Biochemist: A lone tyrosine stands out among the charged and aliphatic side chains of this site, which is made mostly of strands. The target is a DUF2283 domain-containing protein from the TACK group, and the binder is an antibody Fv.

Target sequence: MPVEFHVKYDKSVDALYIRLRDGRIVESDEVTPGIIVDFNENNEVIGIEILQVSKRKLDLLKLLMEGPEALVAIA

Starting Fv: VH: QVQLVQSGAEVKKPGASVKVSCKASGYFFDLYNINWMRQAPGQGLEWMGWINPDNGDTKYADKFQGRVTFTLDTSISTAYMELSRLRSDDTAVYYCARSPDYGDGLAYWGQGTLVTVSS VL: DVVMTQSPLSLPVTLGQPASISCRSSQSLLNSNGNNLLHWYLQKPGQSPQLLIYKASKRFSGVPDRFSGSGSGTDFTLKISRVEAEDVGVYYCMQSLELPYTFGQGTKLEIK

Co-folded model of the target and the binder:
Amino acid sequence: MPVEFHVKYDKSVDALYIRLRDGRIVESDEVTPGIIVDFNENNEVIGIEILQVSKRKLDLLKLLMEGPEALVAIA
Amino acid sequence: QVQLVQSGAEVKKPGASVKVSCKASGYFFDLYNINWMRQAPGQGLEWMGWINPDNGDTKYADKFQGRVTFTLDTSISTAYMELSRLRSDDTAVYYCARSPDYGDGLAYWGQGTLVTVSS
Amino acid sequence: DVVMTQSPLSLPVTLGQPASISCRSSQSLLNSNGNNLLHWYLQKPGQSPQLLIYKASKRFSGVPDRFSGSGSGTDFTLKISRVEAEDVGVYYCMQSLELPYTFGQGTKLEIK
Repeated sequence: MPVEFHVKYDKSVDALYIRLRDGRIVESDEVTPGIIVDFNENNEVIGIEILQVSKRKLDLLKLLMEGPEALVAIA
Repeated sequence: QVQLVQSGAEVKKPGASVKVSCKASGYFFDLYNINWMRQAPGQGLEWMGWINPDNGDTKYADKFQGRVTFTLDTSISTAYMELSRLRSDDTAVYYCARSPDYGDGLAYWGQGTLVTVSS
Repeated sequence: DVVMTQSPLSLPVTLGQPASISCRSSQSLLNSNGNNLLHWYLQKPGQSPQLLIYKASKRFSGVPDRFSGSGSGTDFTLKISRVEAEDVGVYYCMQSLELPYTFGQGTKLEIK
């Protein structure tokens, strides 16, 4: 089954957002400094906000192969 | 880094209106609500409401319903709070803070804007 | 509205000693996801409130580990294991389960 997620990066704010699902963000949890996981009303992950992206070593291939959970460890 | 920078202090007479701005940076403005709180001198914190930048929805605490309006200018990532028919007991420091749609902690606050209402 | 009641309202503490602040809500703050929507803030003199603890027990980024939160439902506690001079200020609990969001009255922590 193909996996699809949408990625938004804005250099002017130095932030990356990875959206996994449509829906409202009803809760957030900062799992490591500057990495915030967003949840819907059913406790499903909607997306991941990554702040200060330029200061991080992001591995896009690892993201594709292992899923967004791999980004939690980059802090 | 997430920053919320508010407009400067204001002095108003009773019956006037005040409009406080809150300019956001360091994140995608449309992903999170902007909350407004106030704190009268020497007093505790009071939540006034929030606005959702994604769709423009607002919630106002009942105490402020009819006197407060939240608006946005998304082209400059800025939220506004306008409080009308000011009274002396509206003298307070007004804060903005970002949050998700519901009930998470308010992690990122503006520096506050003192509004003084005196005759 | 959910009423948040803090005690004590004034808390003089000797440097290096522990401190404890209680917050009680008029109804359970537990949401359907199993999280207690109770948060702790410190407002240092002349500053904006800063988040210390969110969802009752989770320490926010950059907050020293001498701060801890506990409790569930209606009874919550913020603890400082060893008070430092920089901890002076007013501590607030806040609930975010129901609108309007409401704060406790504040606990003023001072070094005696």

Structural biologist: Every structure and binding effect here is inferred by computation, not observed. Numbering runs sequentially along each chain, and the parent is always the best design so far.

Biochemist: What does light-chain N33D, in CDR-L1, do?

Structural biologist: Predicted affinity falls. Neither design has a reliable placement on the target, so contacts cannot explain why. The starting Fv remains the parent.

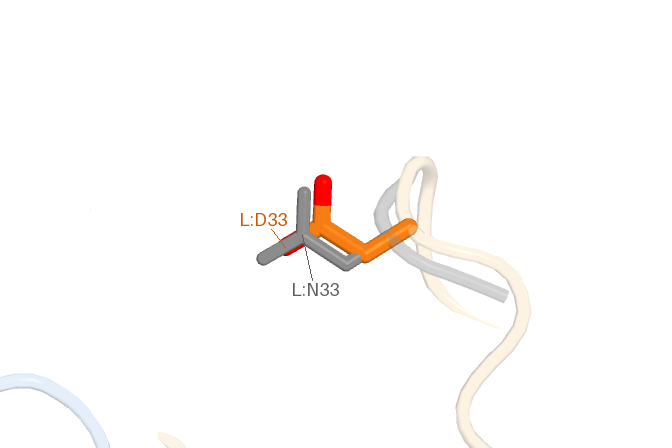
Light-chain N33D, with the old binder laid onto the new pose: the old side chain is gray and the new one orange, while target residues, otherwise blue, are too distant to draw. In every panel, a dashed line is a polar contact in that particular model; the text follows the consensus of the predictions, so the two can differ.

Biochemist: And light-chain N31R, in the same loop?

Structural biologist: Predicted affinity rises, and a defined pose appears. The arginine rests against target Val26 and Glu27 and forms a salt bridge with the latter, which plausibly helps position the Fv. This becomes the parent.

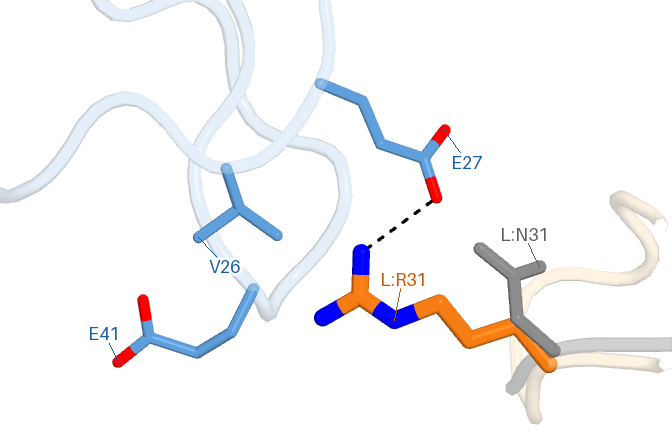
Light-chain N31R with target Val26, Glu27 and Glu41.

Biochemist: What about heavy-chain F28I, in CDR-H1?

Structural biologist: The modelled interaction gets much weaker. The phenylalanine covers target Lys8 through Asp10 and Ala15 through Tyr17; with isoleucine, the pose becomes uncertain. This parent's arrangement seems to need the broad ring.

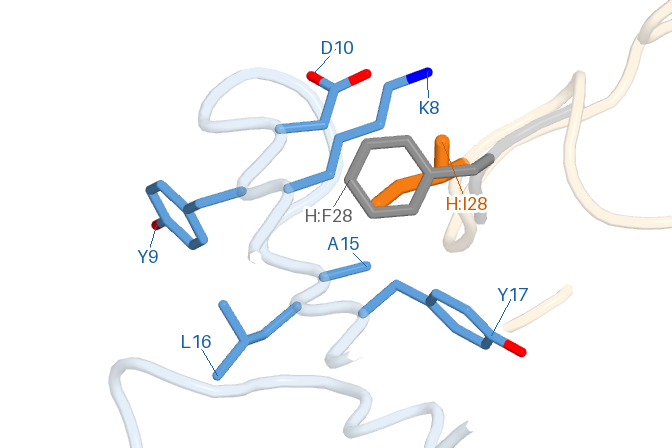
Heavy-chain F28I with target Lys8 through Asp10 and Ala15 through Tyr17.

Biochemist: How do heavy-chain D30E and P100D fare with light-chain S61T?

Structural biologist: The predicted effect is strongly negative, with no dependable pose. In the parent, heavy-chain Asp30 pairs with target Lys8, heavy-chain Pro100 touches target Ile25, and light-chain Ser61 meets target Glu30 and Pro33. Another carboxylate may suit this acidic surface poorly, but the mutations cannot be separated.

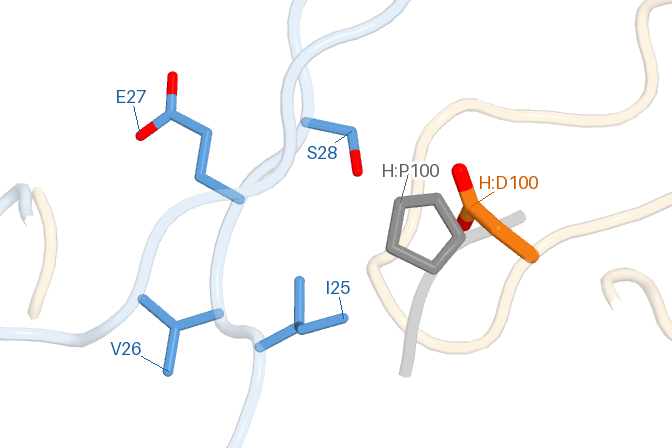
Heavy-chain P100D with target Ile25 through Ser28.

Biochemist: Suppose heavy-chain F28I comes with P100R and G105K, both in CDR-H3?

Structural biologist: The modelled interaction gets stronger, and all three carry forward in a shifted pose. Heavy-chain Arg100 keeps the contact with target Ile25 and adds packing against Ser28, a hydrogen bond to Tyr17 and a salt bridge to Asp38, despite the target's nearby Arg19. Heavy-chain Lys105 hydrogen-bonds to the target's Ser28 backbone, where glycine has no lasting contact. Heavy-chain Ile28 lies against target Ala15 through Tyr17, with a backbone hydrogen bond to Glu49.

Heavy-chain Leu31 also reaches target Glu49, while heavy-chain Val2 and Tyr32 leave target Leu51 and Asp38, respectively. The new CDR-H3 contacts may make the phenylalanine ring dispensable.

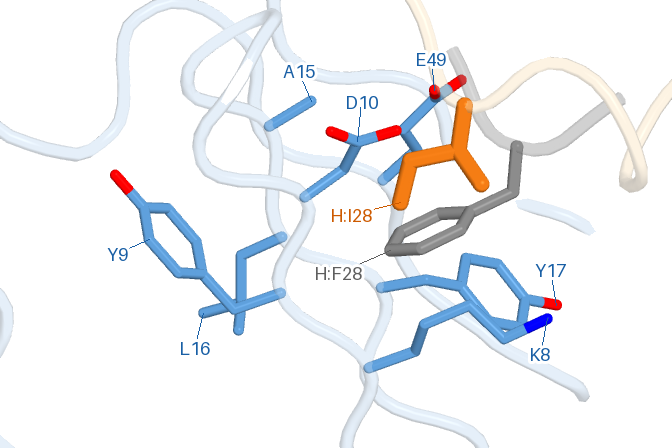
Heavy-chain F28I with target Lys8 through Asp10, Ala15 through Tyr17, and Glu49.

Biochemist: What happens with heavy-chain D30S?

Structural biologist: Predicted affinity is about level, so the parent stays. The salt bridge to target Lys8 becomes a hydrogen bond, suggesting that a neutral polar partner suffices.

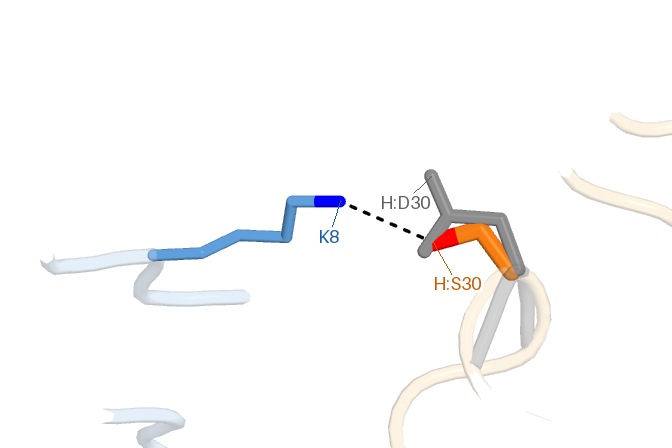
Heavy-chain D30S with target Lys8.

Biochemist: And heavy-chain D54E with light-chain R31D?

Structural biologist: The predicted effect is roughly neutral, and neither is kept. Heavy-chain position 54, in CDR-H2, has no consistent contact either way. Light-chain Arg31 now sits near the like-charged target Arg24, so its earlier role seems to have lapsed. The aspartate finds no steady partner, while light-chain Lys55 gains a hydrogen bond to the target's Val26 backbone.

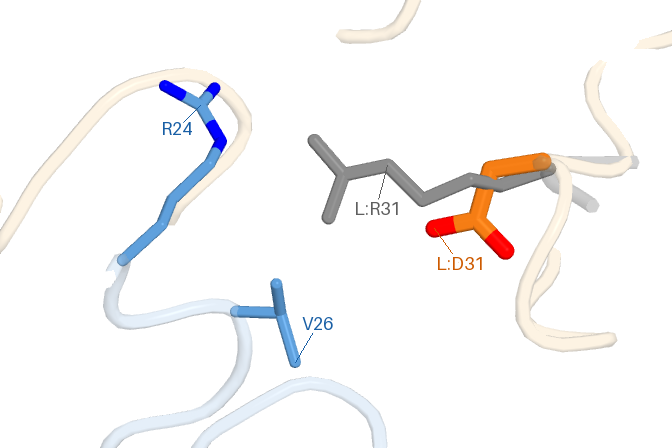
Light-chain R31D with target Arg24 and Val26.

Biochemist: What does heavy-chain K105Y do?

Structural biologist: Predicted affinity falls. Tyrosine keeps the hydrogen bond to the target's Ser28 backbone and adds packing there, and light-chain Lys55 bonds to that backbone too. Those contacts don't explain the decline; losing a positive charge near target acids might.

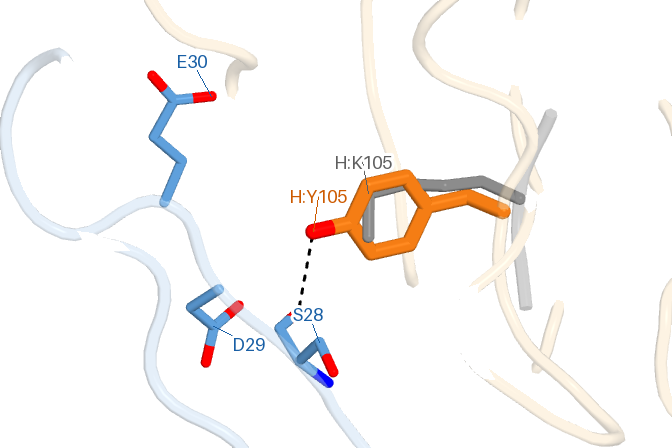
Heavy-chain K105Y with target Ser28, Asp29 and Glu30.

Biochemist: How about heavy-chain D30Y and R100M?

Structural biologist: The modelled interaction gets far weaker. Tyrosine leans on target Lys8, and methionine on target Ile25, Ser28 and Asp38, but the salt bridges at these positions and the bond to target Tyr17 vanish. Heavy-chain Ile28 trades target Leu16 and Glu49 for Asp10. New links from heavy-chain Asp101 to target Arg24 and light-chain Asn33 to target Asn43 don't compensate. Since heavy-chain position 30 tolerates serine, I suspect the lost arginine.

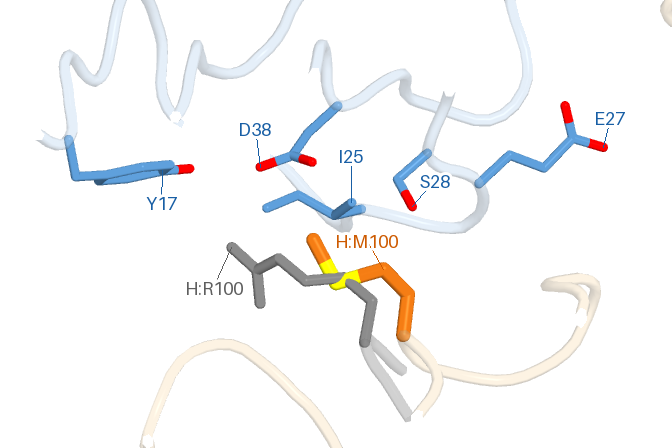
Heavy-chain R100M with target Tyr17, Ile25, Glu27, Ser28 and Asp38.

Biochemist: Take heavy-chain R100M and K105Y with light-chain R31W.

Structural biologist: Predicted affinity falls steeply, and no clear pose remains. The candidate removes the side chain that bonds to target Asp38 and Tyr17, and every mutation strips a positive charge, probably a poor match for an acidic site.

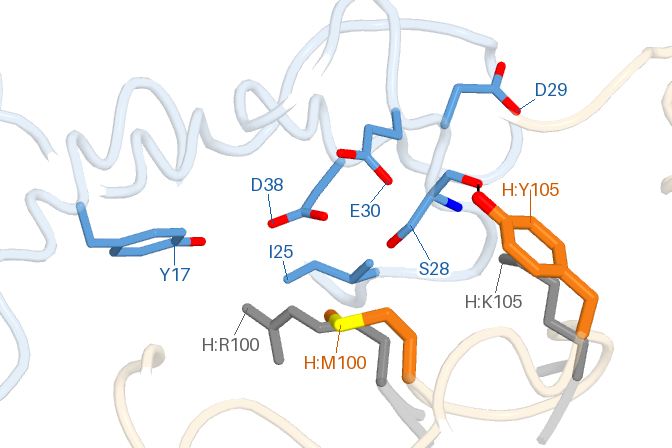
Heavy-chain R100M and K105Y with target Tyr17, Ile25, Ser28 through Glu30, and Asp38.

Biochemist: What of heavy-chain I28P and R100Y?

Structural biologist: The predicted effect is strongly negative, leaving the placement unresolved. Proline lacks a backbone amide hydrogen, which could cost the bond to target Glu49, and tyrosine cannot form a salt bridge with target Asp38. Either could be responsible.

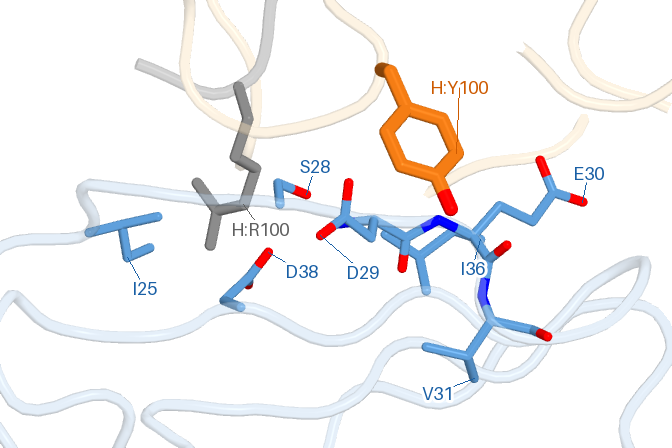
Heavy-chain R100Y, laid onto the parent's pose, with target Ile25, Ser28 through Val31, Ile36 and Asp38.

Biochemist: And light-chain R31D with S96T, in CDR-L3?

Structural biologist: The modelled interaction is essentially unchanged, and the parent stays. Neither new residue holds a contact, and the like-charge encounter with target Arg24 disappears. Light-chain Asn33 meets target Glu41 and light-chain Lys55 bonds to the target's Val26 backbone, without evident benefit.

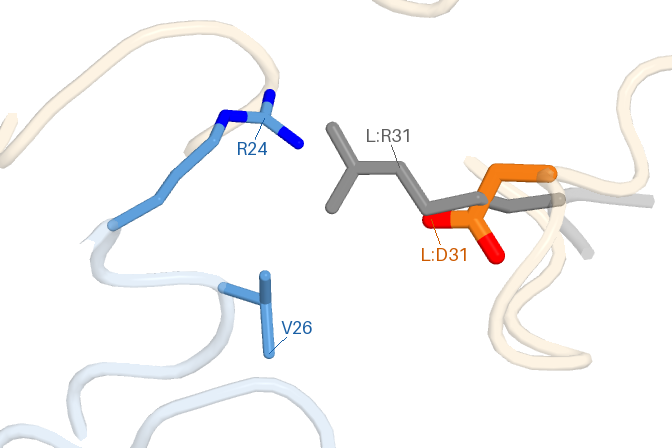
Light-chain R31D with target Arg24 and Val26.

Biochemist: What does heavy-chain Y108D, in CDR-H3, do?

Structural biologist: Predicted affinity falls sharply. The tyrosine hydrogen-bonds to target Glu30, whereas the shorter aspartate loses contact and may be repelled. Heavy-chain Ile28 and Lys105 also lose their hydrogen bonds, although heavy-chain Asp101 settles against target Ile25.

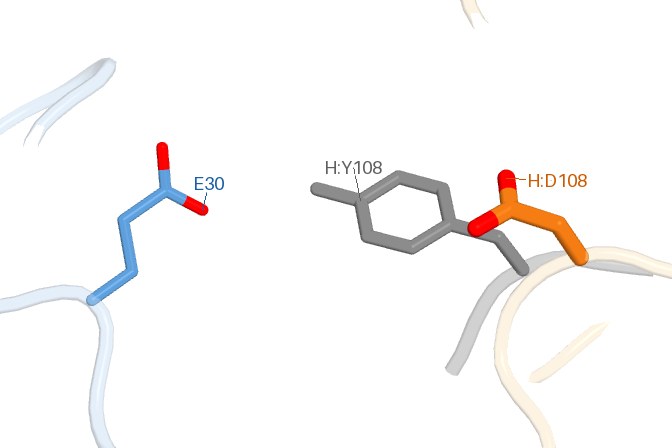
Heavy-chain Y108D with target Glu30.

Biochemist: How about heavy-chain D101N with light-chain N33D?

Structural biologist: The predicted effect is positive, and both enter the parent. Heavy-chain Asp101 only grazes target Ile25, but asparagine nestles against Ile25 and Val26. Light-chain position 33 just brushes target Val26 either way, and light-chain Tyr54 gains packing against target Asp29. A neutral amide is probably easier to bury beside hydrophobic residues, though this candidate isolates neither mutation.

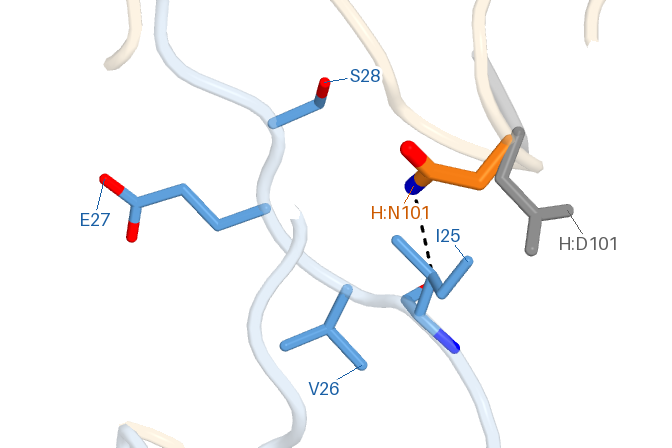
Heavy-chain D101N with target Ile25 through Ser28.

Biochemist: What follows from heavy-chain G26R, R100N and N101T?

Structural biologist: The modelled interaction gets much weaker, with no trustworthy pose. Heavy-chain Gly26 skims target Val13 and Leu51, where arginine may be too bulky. Asparagine cannot replace the charge pairing with target Asp38, and threonine may disturb packing against target Ile25 and Val26.

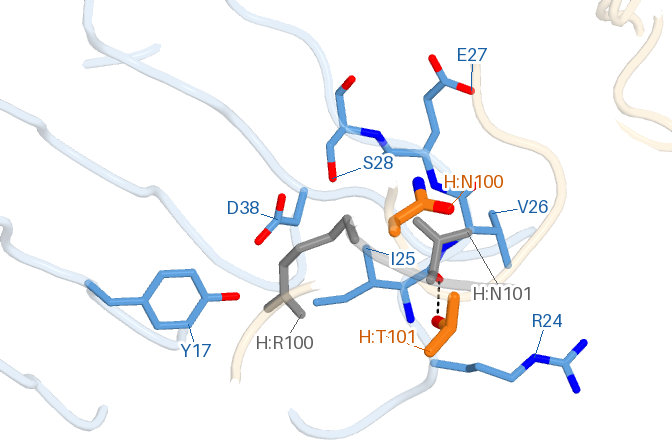
Heavy-chain R100N and N101T with target Tyr17, Arg24 through Ser28, and Asp38.

Biochemist: And heavy-chain L31Y with light-chain Y54N and K55Y?

Structural biologist: Predicted affinity falls a long way. Heavy-chain position 31 keeps target Tyr17 but exchanges Glu49 for Lys8. Light-chain position 54, in the framework, loses its hydrogen bond and packing with target Asp29, and light-chain Tyr55 merely touches target Glu27, where lysine forms a salt bridge. Heavy-chain Ile28 also leaves target Leu16, and heavy-chain Arg100 loses its bond to target Tyr17. The cost may be spread across both chains.

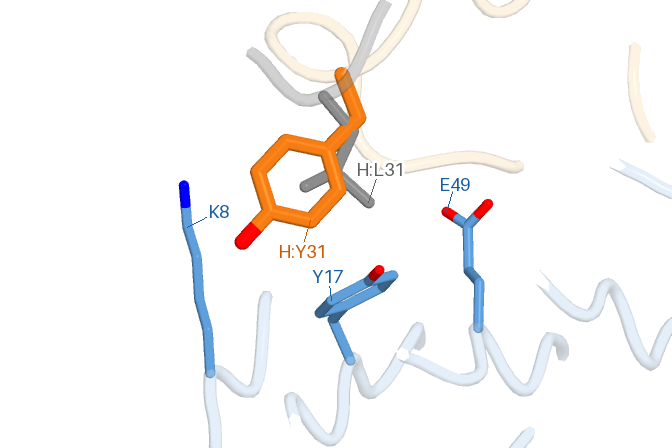
Heavy-chain L31Y with target Lys8, Tyr17 and Glu49.

Biochemist: Consider heavy-chain R100V and K105Q with light-chain K55N.

Structural biologist: A large negative effect is predicted, and the pose is indeterminate. Neutral residues replace the partners of target Asp38, Ser28 and Glu27, again suggesting that well-placed positive charge matters.

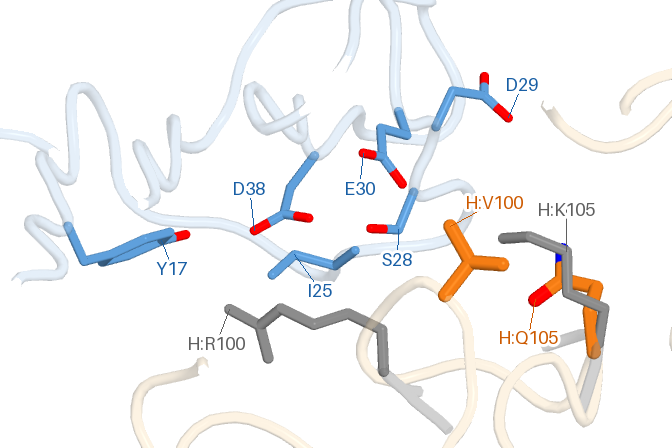
Heavy-chain R100V and K105Q, laid onto the parent's pose, with target Tyr17, Ile25, Ser28 through Glu30, and Asp38.

Biochemist: What about heavy-chain R100M with light-chain K55R?

Structural biologist: The modelled interaction gets far weaker, and the Fv has no settled placement. The light-chain mutation preserves the charge facing target Glu27, so losing the bonds to target Asp38 and Tyr17 is the likelier cause, though unproven.

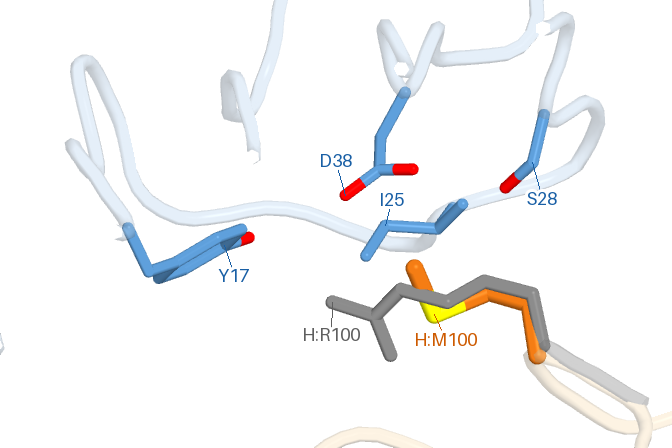
Heavy-chain R100M with target Tyr17, Ile25, Ser28 and Asp38.

Biochemist: Which design comes out best overall?

Structural biologist: The one carrying heavy-chain F28I, P100R, D101N and G105K with light-chain N31R and N33D. Its predicted affinity is far above the starting design's, with moderate confidence in the modelled interface.

Final Fv: VH: QVQLVQSGAEVKKPGASVKVSCKASGYIFDLYNINWMRQAPGQGLEWMGWINPDNGDTKYADKFQGRVTFTLDTSISTAYMELSRLRSDDTAVYYCARSRNYGDKLAYWGQGTLVTVSS VL: DVVMTQSPLSLPVTLGQPASISCRSSQSLLRSDGNNLLHWYLQKPGQSPQLLIYKASKRFSGVPDRFSGSGSGTDFTLKISRVEAEDVGVYYCMQSLELPYTFGQGTKLEIK

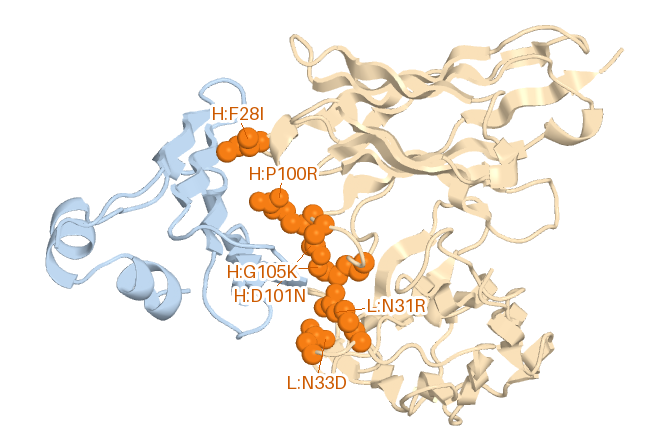
The final complex, with the target pale blue, the binder pale orange and side chains that differ from the start as orange spheres.

Biochemist: So what does this target want from a binder?

Structural biologist: The predictions favor positive charges and hydrogen-bond donors facing its acidic strands. Heavy-chain Arg100 looks central, joining target Asp38 and Tyr17: every candidate replacing it fares far worse, although each carries other mutations. Lysine suits heavy-chain position 105 by target Ser28, and light-chain Lys55 and Lys58 pair with target Glu27. Heavy-chain Tyr32 and Tyr108 and light-chain Tyr54 hydrogen-bond to target Glu49, Glu30 and Asp29, respectively.

The favored pose also places hydrophobic heavy-chain Ile28 and Leu31 around target Tyr17, and neutral heavy-chain Asn101 against target Ile25 and Val26. Heavy-chain position 30 tolerates serine, and light-chain position 31 tolerates aspartate in the shifted pose, although its arginine bonds to the target's Val26 backbone in the final design.

The predictions argue against aspartate at heavy-chain position 108, against trading the CDR-H3 positive charges for packing alone, and against shrinking heavy-chain Phe28 to isoleucine without those charges in place.